# Substitutions in a nanobody directed against UPF0102 protein OP8BY_2147

The target was the bacterial UPF0102 protein OP8BY_2147.

Target sequence: MEKDKVGSLPFGRWGEDIAAEYLEKKGFRILDRHFQFHHTEIDLVAHDGQYLVFIEVKTRSSGDFGCPEEAITERKKAHLRRAAEGYLYLNQLNNIDCRFDVISILFSDGQPPAIEHLVNAFE

Starting nanobody, numbered sequentially: EVQLVESGGGLVQPGRSLTLSCAASGFSDGVVIYGWYRQAPGKQRELVAAILRDSTNYADSVKGRFTISRDNAKNSIYLQMNSLRPEDTALYYCARSELGDRDDSYSYWGQGTQVTVSS

Predicted starting complex, target first:
Amino acid sequence: MEKDKVGSLPFGRWGEDIAAEYLEKKGFRILDRHFQFHHTEIDLVAHDGQYLVFIEVKTRSSGDFGCPEEAITERKKAHLRRAAEGYLYLNQLNNIDCRFDVISILFSDGQPPAIEHLVNAFE
Amino acid sequence: EVQLVESGGGLVQPGRSLTLSCAASGFSDGVVIYGWYRQAPGKQRELVAAILRDSTNYADSVKGRFTISRDNAKNSIYLQMNSLRPEDTALYYCARSELGDRDDSYSYWGQGTQVTVSS
Repeated sequence: MEKDKVGSLPFGRWGEDIAAEYLEKKGFRILDRHFQFHHTEIDLVAHDGQYLVFIEVKTRSSGDFGCPEEAITERKKAHLRRAAEGYLYLNQLNNIDCRFDVISILFSDGQPPAIEHLVNAFE
Repeated sequence: EVQLVESGGGLVQPGRSLTLSCAASGFSDGVVIYGWYRQAPGKQRELVAAILRDSTNYADSVKGRFTISRDNAKNSIYLQMNSLRPEDTALYYCARSELGDRDDSYSYWGQGTQVTVSS
């Protein structure tokens, strides 16, 4: 059986909960979750000092191909940029330093989860 | 110093219930995830349930039967196990993960408490 609750809702939101708390402990201030704009989405939007940070949260399990880090495709980067532009326009934000971060969380059987934060993962 | 002490294990008949407790001590200013893991003889240790603040996650094999909870005032984590089955027989461990910057993640484990489900 392929997709029960494991790959659909609870684990996806669970990863964002971990990421949000991780960022808050680092002094980030979470502004929005699941921001949607014209069929694009940003998992988290936050402030890190003067930066407005758009965050993609990736979750993986210990059965993955043996290559734990996947590069974000150019298509996904374009979607994230579009969503970020939408956020800026809807909130009338100008002349603000922005960046894109990736948080990767590995869920392994028999071990607690592990997290990696890639600051400024792409432009 | 982080210390985790499990209790509440024992021998029970199928269909009965047990509550496991984990007394936790030690301070952390990082992200803290508590979890219950189990290891049956000859098997790999597997996640049973985990909790981060109010958010919980369960292995498919225990959903609807087991409940993880946390009492912050007592610094205790509980696993309520209902409708126990022989395949739940295992050594149950409490674990605490502290997630920090980059590679500064740490895991702490208790000594384990045995749960045996048998007629």

All structures and changes in binding described here were computed, not measured.

1. With V31Y in CDR1 and L52Y in CDR2, the nanobody was predicted to bind less readily. Val31 had rested against the target's helical Glu21, Tyr22 and Lys25, and Leu52 against target Trp14, Asp17, Ile18 and Glu21. The variant could not be placed reliably, so crowding by the larger tyrosines was only a possible explanation. The starting nanobody remained the parent sequence.

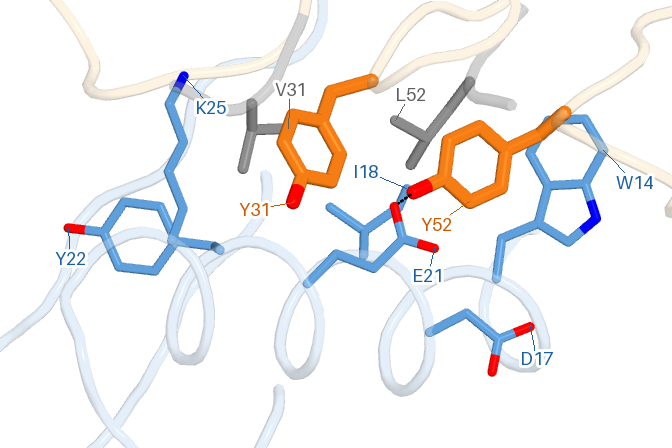
V31Y and L52Y (old side chains gray, new ones orange) with target Trp14, Ile18, Glu21 and Tyr22 (blue). The close-ups each come from a single predicted structure, whose polar contacts are dashed; the text goes by what most predictions agree on, which may be fewer bonds.

2. The CDR2 variant I51K/N57I was expected to bind about as well as the parent sequence and was not retained. Position 51 only grazed target Trp14 with either side chain. Ile57 kept the contact of Asn57 with that tryptophan but lost target Phe11, suggesting that a hydrophobic residue was tolerated there.

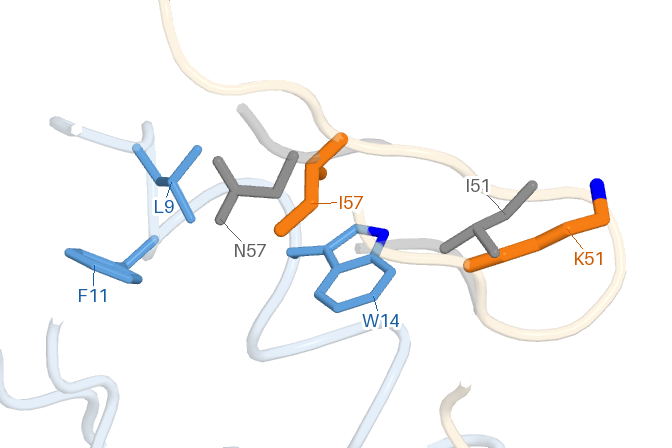
I51K and N57I with target Leu9, Phe11 and Trp14.

3. For S97D and S107E in CDR3, the computed effect on complex formation was negligible. Both serines had lain against target Pro112, which their acidic replacements scarcely reached. The nanobody shifted: framework Tyr37 lost target Gly110 and Gln111, while Leu99 gained target Ile18, Pro112 and Pro113. These changes may have offset one another, and the parent sequence was kept.

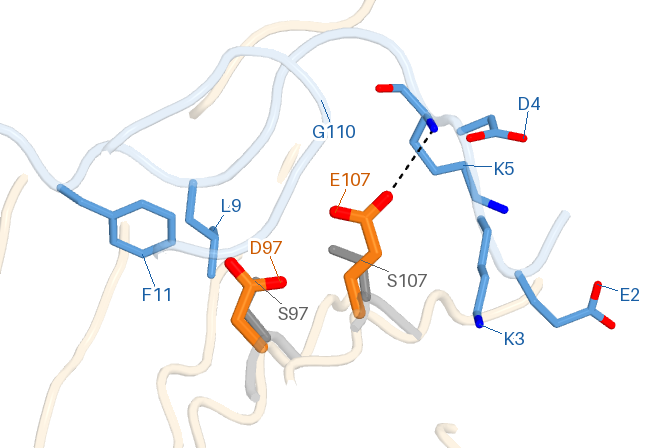
S97D and S107E, with the old nanobody overlaid on the new pose, near target Lys3, Lys5, Phe11 and Gly110.

4. The nanobody was altered by S97T and D101L in CDR3, and its predicted grip tightened greatly. Thr97 preserved the contact with target Pro112. Asp101 had formed a salt bridge with target Lys26, whereas Leu101 lay against target Lys25. Elsewhere, Asp103 gained a backbone hydrogen bond to target Tyr22, although some packing was lost. The lysine's hydrocarbon stem may have offered more than an exposed charge pair did, but neither substitution was tested alone. Both were carried forward.

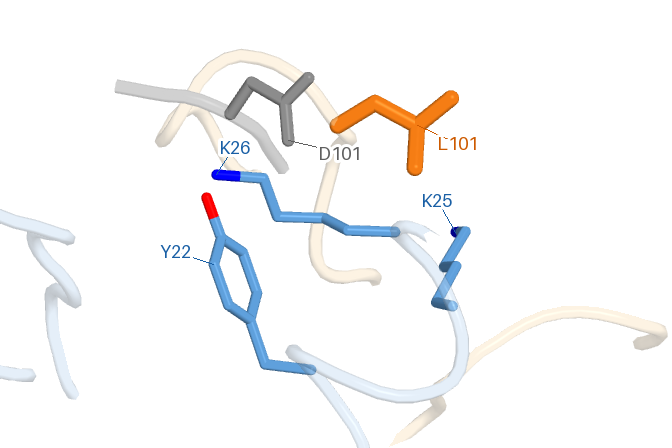
D101L with target Tyr22, Lys25 and Lys26.

5. Carrying G100L and D104T in CDR3, the next design was predicted to bind more readily and became the parent sequence. Gly100 had only brushed target Tyr22, whereas Leu100 hydrogen-bonded to it through the backbone. Position 104 made no lasting contact before or after. Replacing a flexible glycine may have steadied the loop, although removing the aspartate's charge could also have contributed.

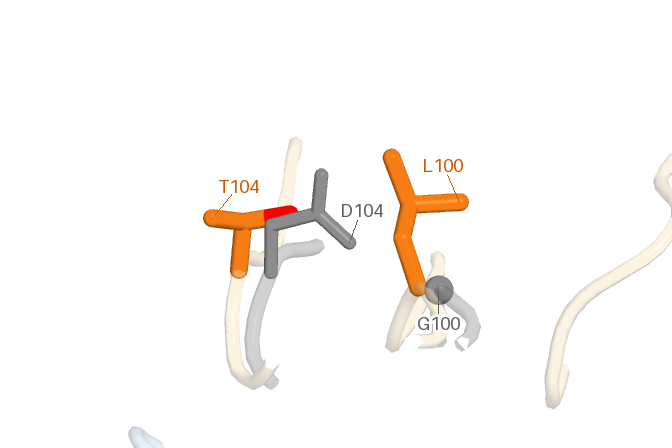
G100L and D104T, with no target residue near enough to be drawn.

6. The variant with N57R in CDR2 and S107N in CDR3 was modelled as binding worse and was set aside. Both positions kept their target partners, Trp14 and Pro112 respectively, while Leu101 moved from target Lys25 to Lys26. These contacts did not clearly explain the loss.

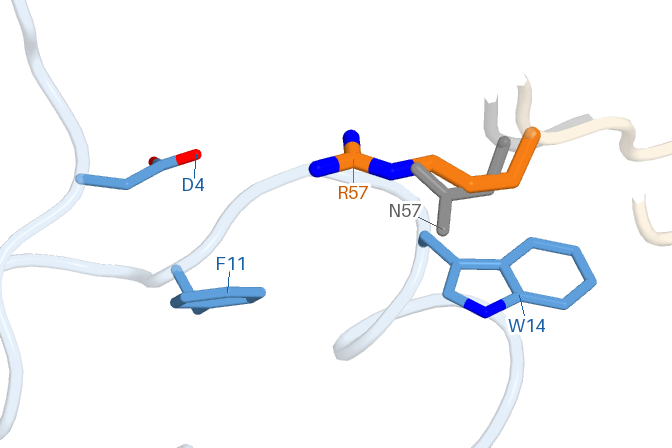
N57R with target Asp4, Phe11 and Trp14.

7. Combining S105T and S107N in CDR3 made no appreciable difference to predicted complex formation, and neither was kept. Ser105 had skimmed target Pro113, and Thr105 extended this light contact to target Ala114 and Ile115. Asn107 stayed against target Pro112. Its tolerance here pointed to N57R as the likelier liability in design 6.

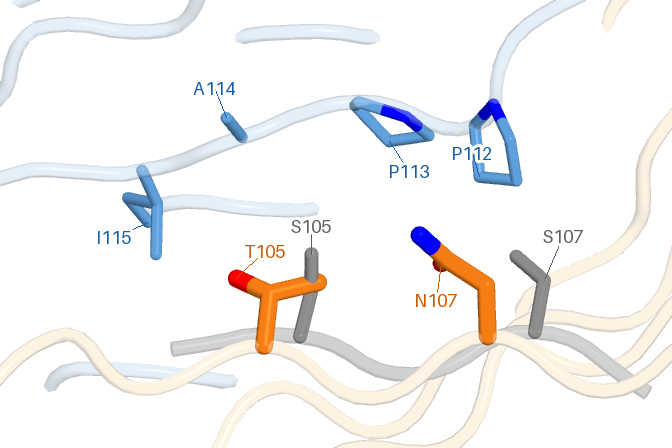
S105T and S107N with target Pro112, Pro113, Ala114 and Ile115.

8. The parent sequence was altered by N57R and S105T, which loosened the modelled grip. Arg57 reached target Phe11 as well as Trp14, and Thr105 again lightly met target Pro113 to Ile115. The broader contact brought no net benefit, and the design was dropped.

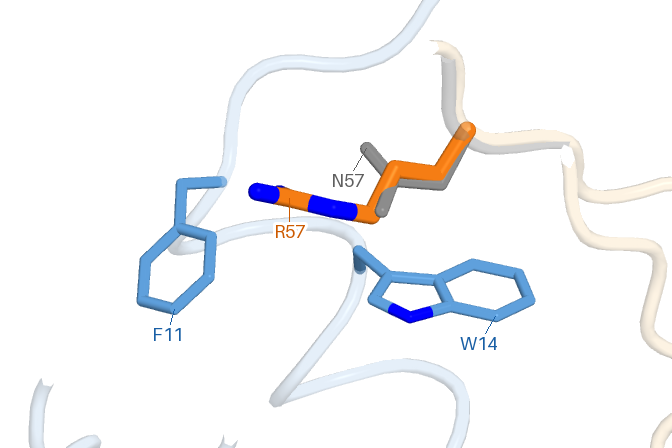
N57R with target Phe11 and Trp14, the old nanobody overlaid on the new pose.

9. With D29S in CDR1 and N57R, the nanobody was expected to bind less readily, and the parent sequence stood. Position 29 remained at the fringe of target Lys25, while Arg57 again lay against target Phe11 and Trp14. Arginine had now fared worse with three different partners, whereas isoleucine had been tolerated. Its length or charge therefore probably suited this aromatic patch poorly.

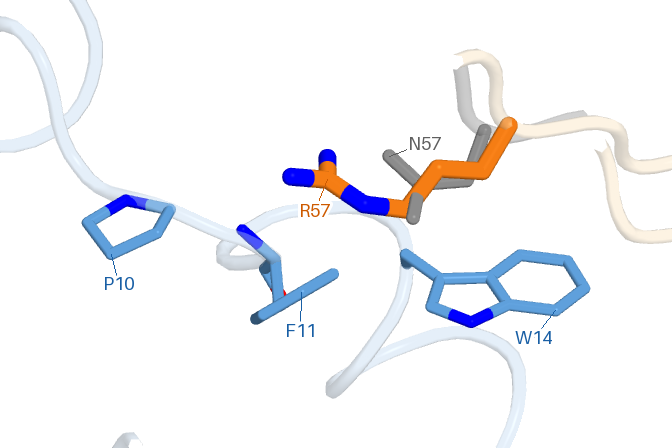
N57R with target Pro10, Phe11 and Trp14.

10. The CDR3 variant L99E/S107G was predicted to bind far worse and was discarded. Leu99 had packed against target Tyr22 and Ser107 against target Pro112, but no dependable arrangement emerged for the variant. A carboxylate in place of a hydrophobic contact was a plausible cause, as was extra flexibility from glycine.

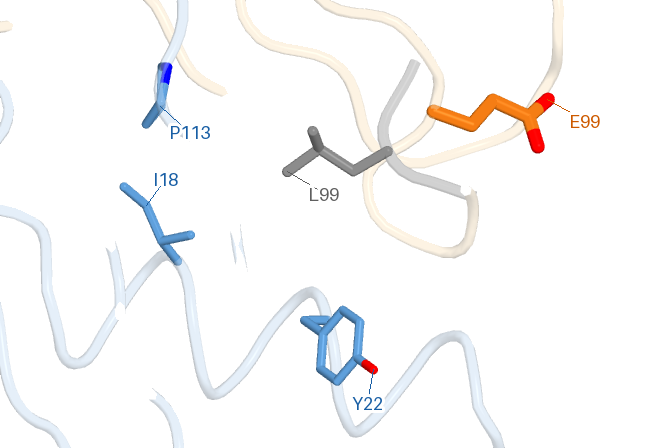
L99E with target Ile18, Tyr22 and Pro113.

11. For S105T and Y106K in CDR3, the computed consequence was a gain in complex formation, and both entered the parent sequence. Thr105 lightly touched target Pro113 to Ile115, and neither Tyr106 nor Lys106 made steady contact. Ser107 drew back from target Pro112, but Leu101 gained target Lys26, Asp103 gained target His117, and framework Arg45 formed a main-chain hydrogen bond with target Gly110. Since earlier designs with S105T had not improved, an indirect effect of Y106K, or of the pair, seemed likely.

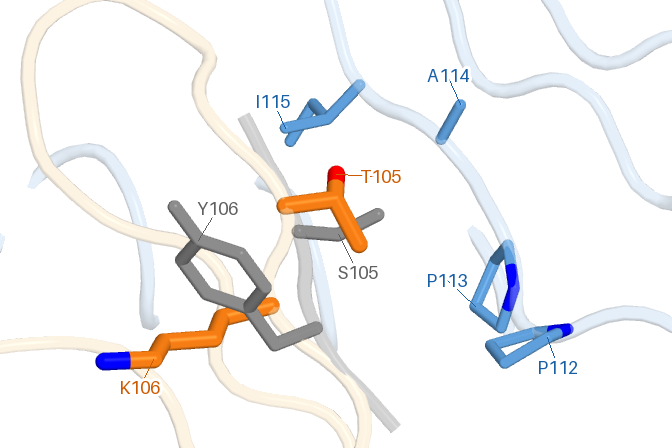
S105T and Y106K with target Pro112, Pro113, Ala114 and Ile115.

12. CDR3 was altered by T105N and S107K, and the predicted grip loosened. Where contacts had been faint, both new residues pressed against target Pro112, and Asn105 hydrogen-bonded to the backbone of target Pro113. However, Tyr37 lost its packing with target Gly110, and Arg45 its hydrogen bonds to that residue. The local gains apparently came at the framework's expense, and the design was not kept.

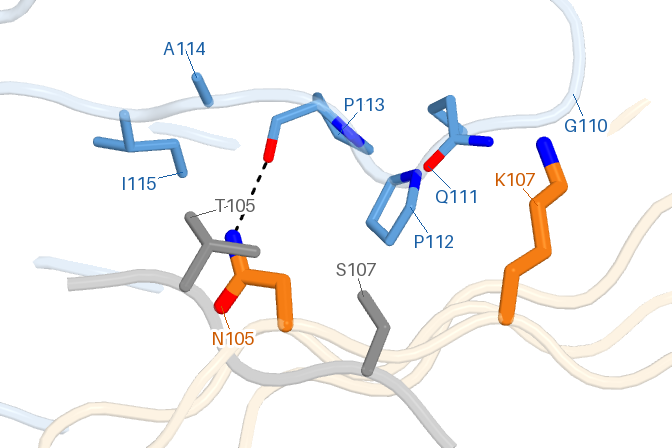
T105N and S107K with target residues Gly110 to Ile115.

13. Bearing G30E in CDR1 and L100F in CDR3, the nanobody was predicted to bind far less readily and was rejected. Position 30 stayed marginal to target Lys25, but Phe100 lacked the backbone hydrogen bond of Leu100 to target Tyr22. Val31 also lost that tyrosine, and Asp103 lost its bond to the backbone of target His117. Either substitution could have disturbed the fit around the tyrosine.

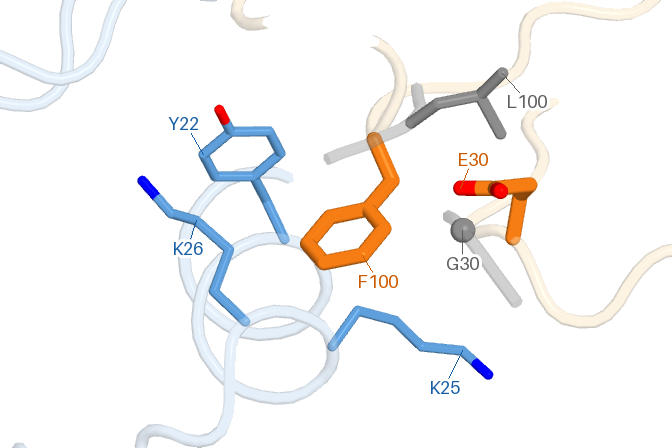
G30E and L100F with target Tyr22, Lys25 and Lys26.

14. The variant with S28M in CDR1 and T56R in CDR2 was expected to bind about the same, leaving the parent sequence unchanged. Before and after, position 28 had no persistent contact and position 56 only grazed target Trp14. Their peripheral location probably accommodated the larger side chains.

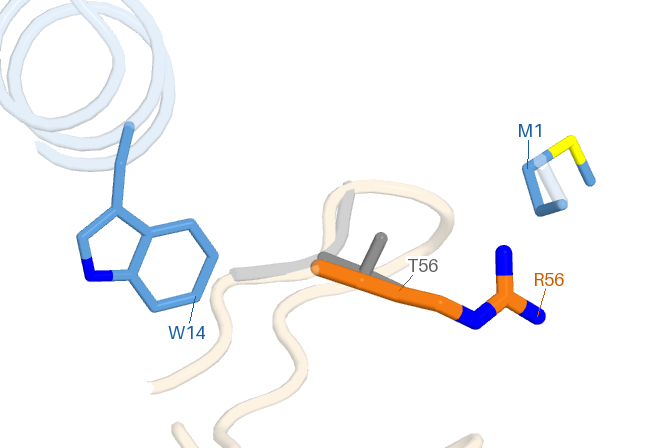
T56R with target Met1 and Trp14.

15. For D103G and T105S in CDR3, the predicted consequence was a loss in complex formation. Asp103 had hydrogen-bonded to target Tyr22 and the backbone of target His117 while lying along target Ile115 to His117. Gly103 retained only faint contacts, and position 105 remained marginal. Leu99 also lost target Tyr22 and Ile115, and Leu100 its backbone bond. This suggested that Asp103 helped organize the loop, although its effect was not isolated.

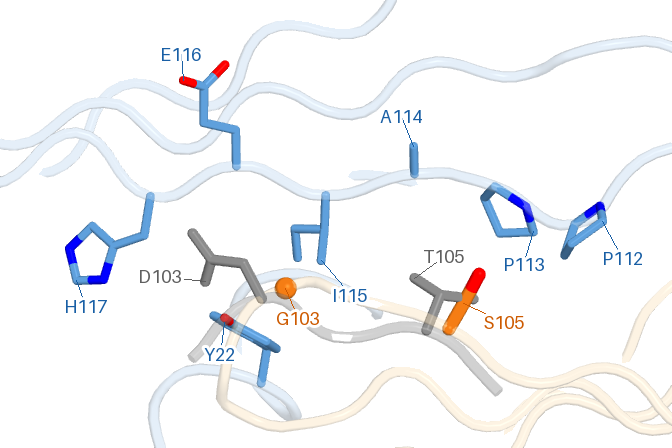
D103G and T105S with target Tyr22 and Pro112 to His117.

Design 11 was the best overall. It combined S97T, G100L, D101L, D104T, S105T and Y106K, had a confidently modelled interface, and was predicted to bind far better than the starting nanobody.

Its sequence was: EVQLVESGGGLVQPGRSLTLSCAASGFSDGVVIYGWYRQAPGKQRELVAAILRDSTNYADSVKGRFTISRDNAKNSIYLQMNSLRPEDTALYYCARTELLLRDTTKSYWGQGTQVTVSS

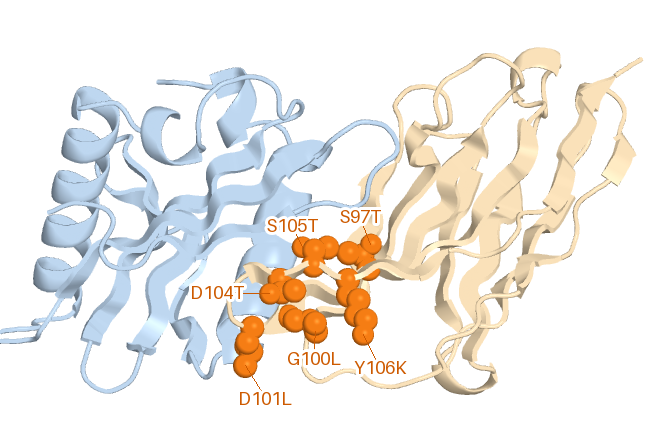
The final complex, with the target pale blue, the nanobody pale orange and the side chains changed from the start as orange spheres.

Taken together, the predictions favored a CDR3 that bridged the target's helix and strand. This meant leucine at 99 against target Tyr22 and Ile115, leucine at 100 with its backbone bonded to that tyrosine, leucine at 101 against target Lys25 and Lys26, and aspartate at 103 linking target Tyr22 and His117. Thr97, Thr104, Thr105 and Lys106 accompanied the gains, though their individual contributions were unresolved.

The favored design also kept the aliphatic Val31, Ile33, Ala50 and Leu52 on the target helix, with Arg53 and Ser55 as polar partners for target Glu21 and Asp17. Framework Tyr37, Arg45 and Trp109 held the target loop from Gly110 to Pro112. On the evidence of paired substitutions, the predictions disfavored arginine at 57, tyrosines at 31 and 52, glutamate at 99, glycine at 103, phenylalanine at 100 alongside glutamate at 30, and new contacts at 105 and 107 that cost the framework its hold on target Gly110.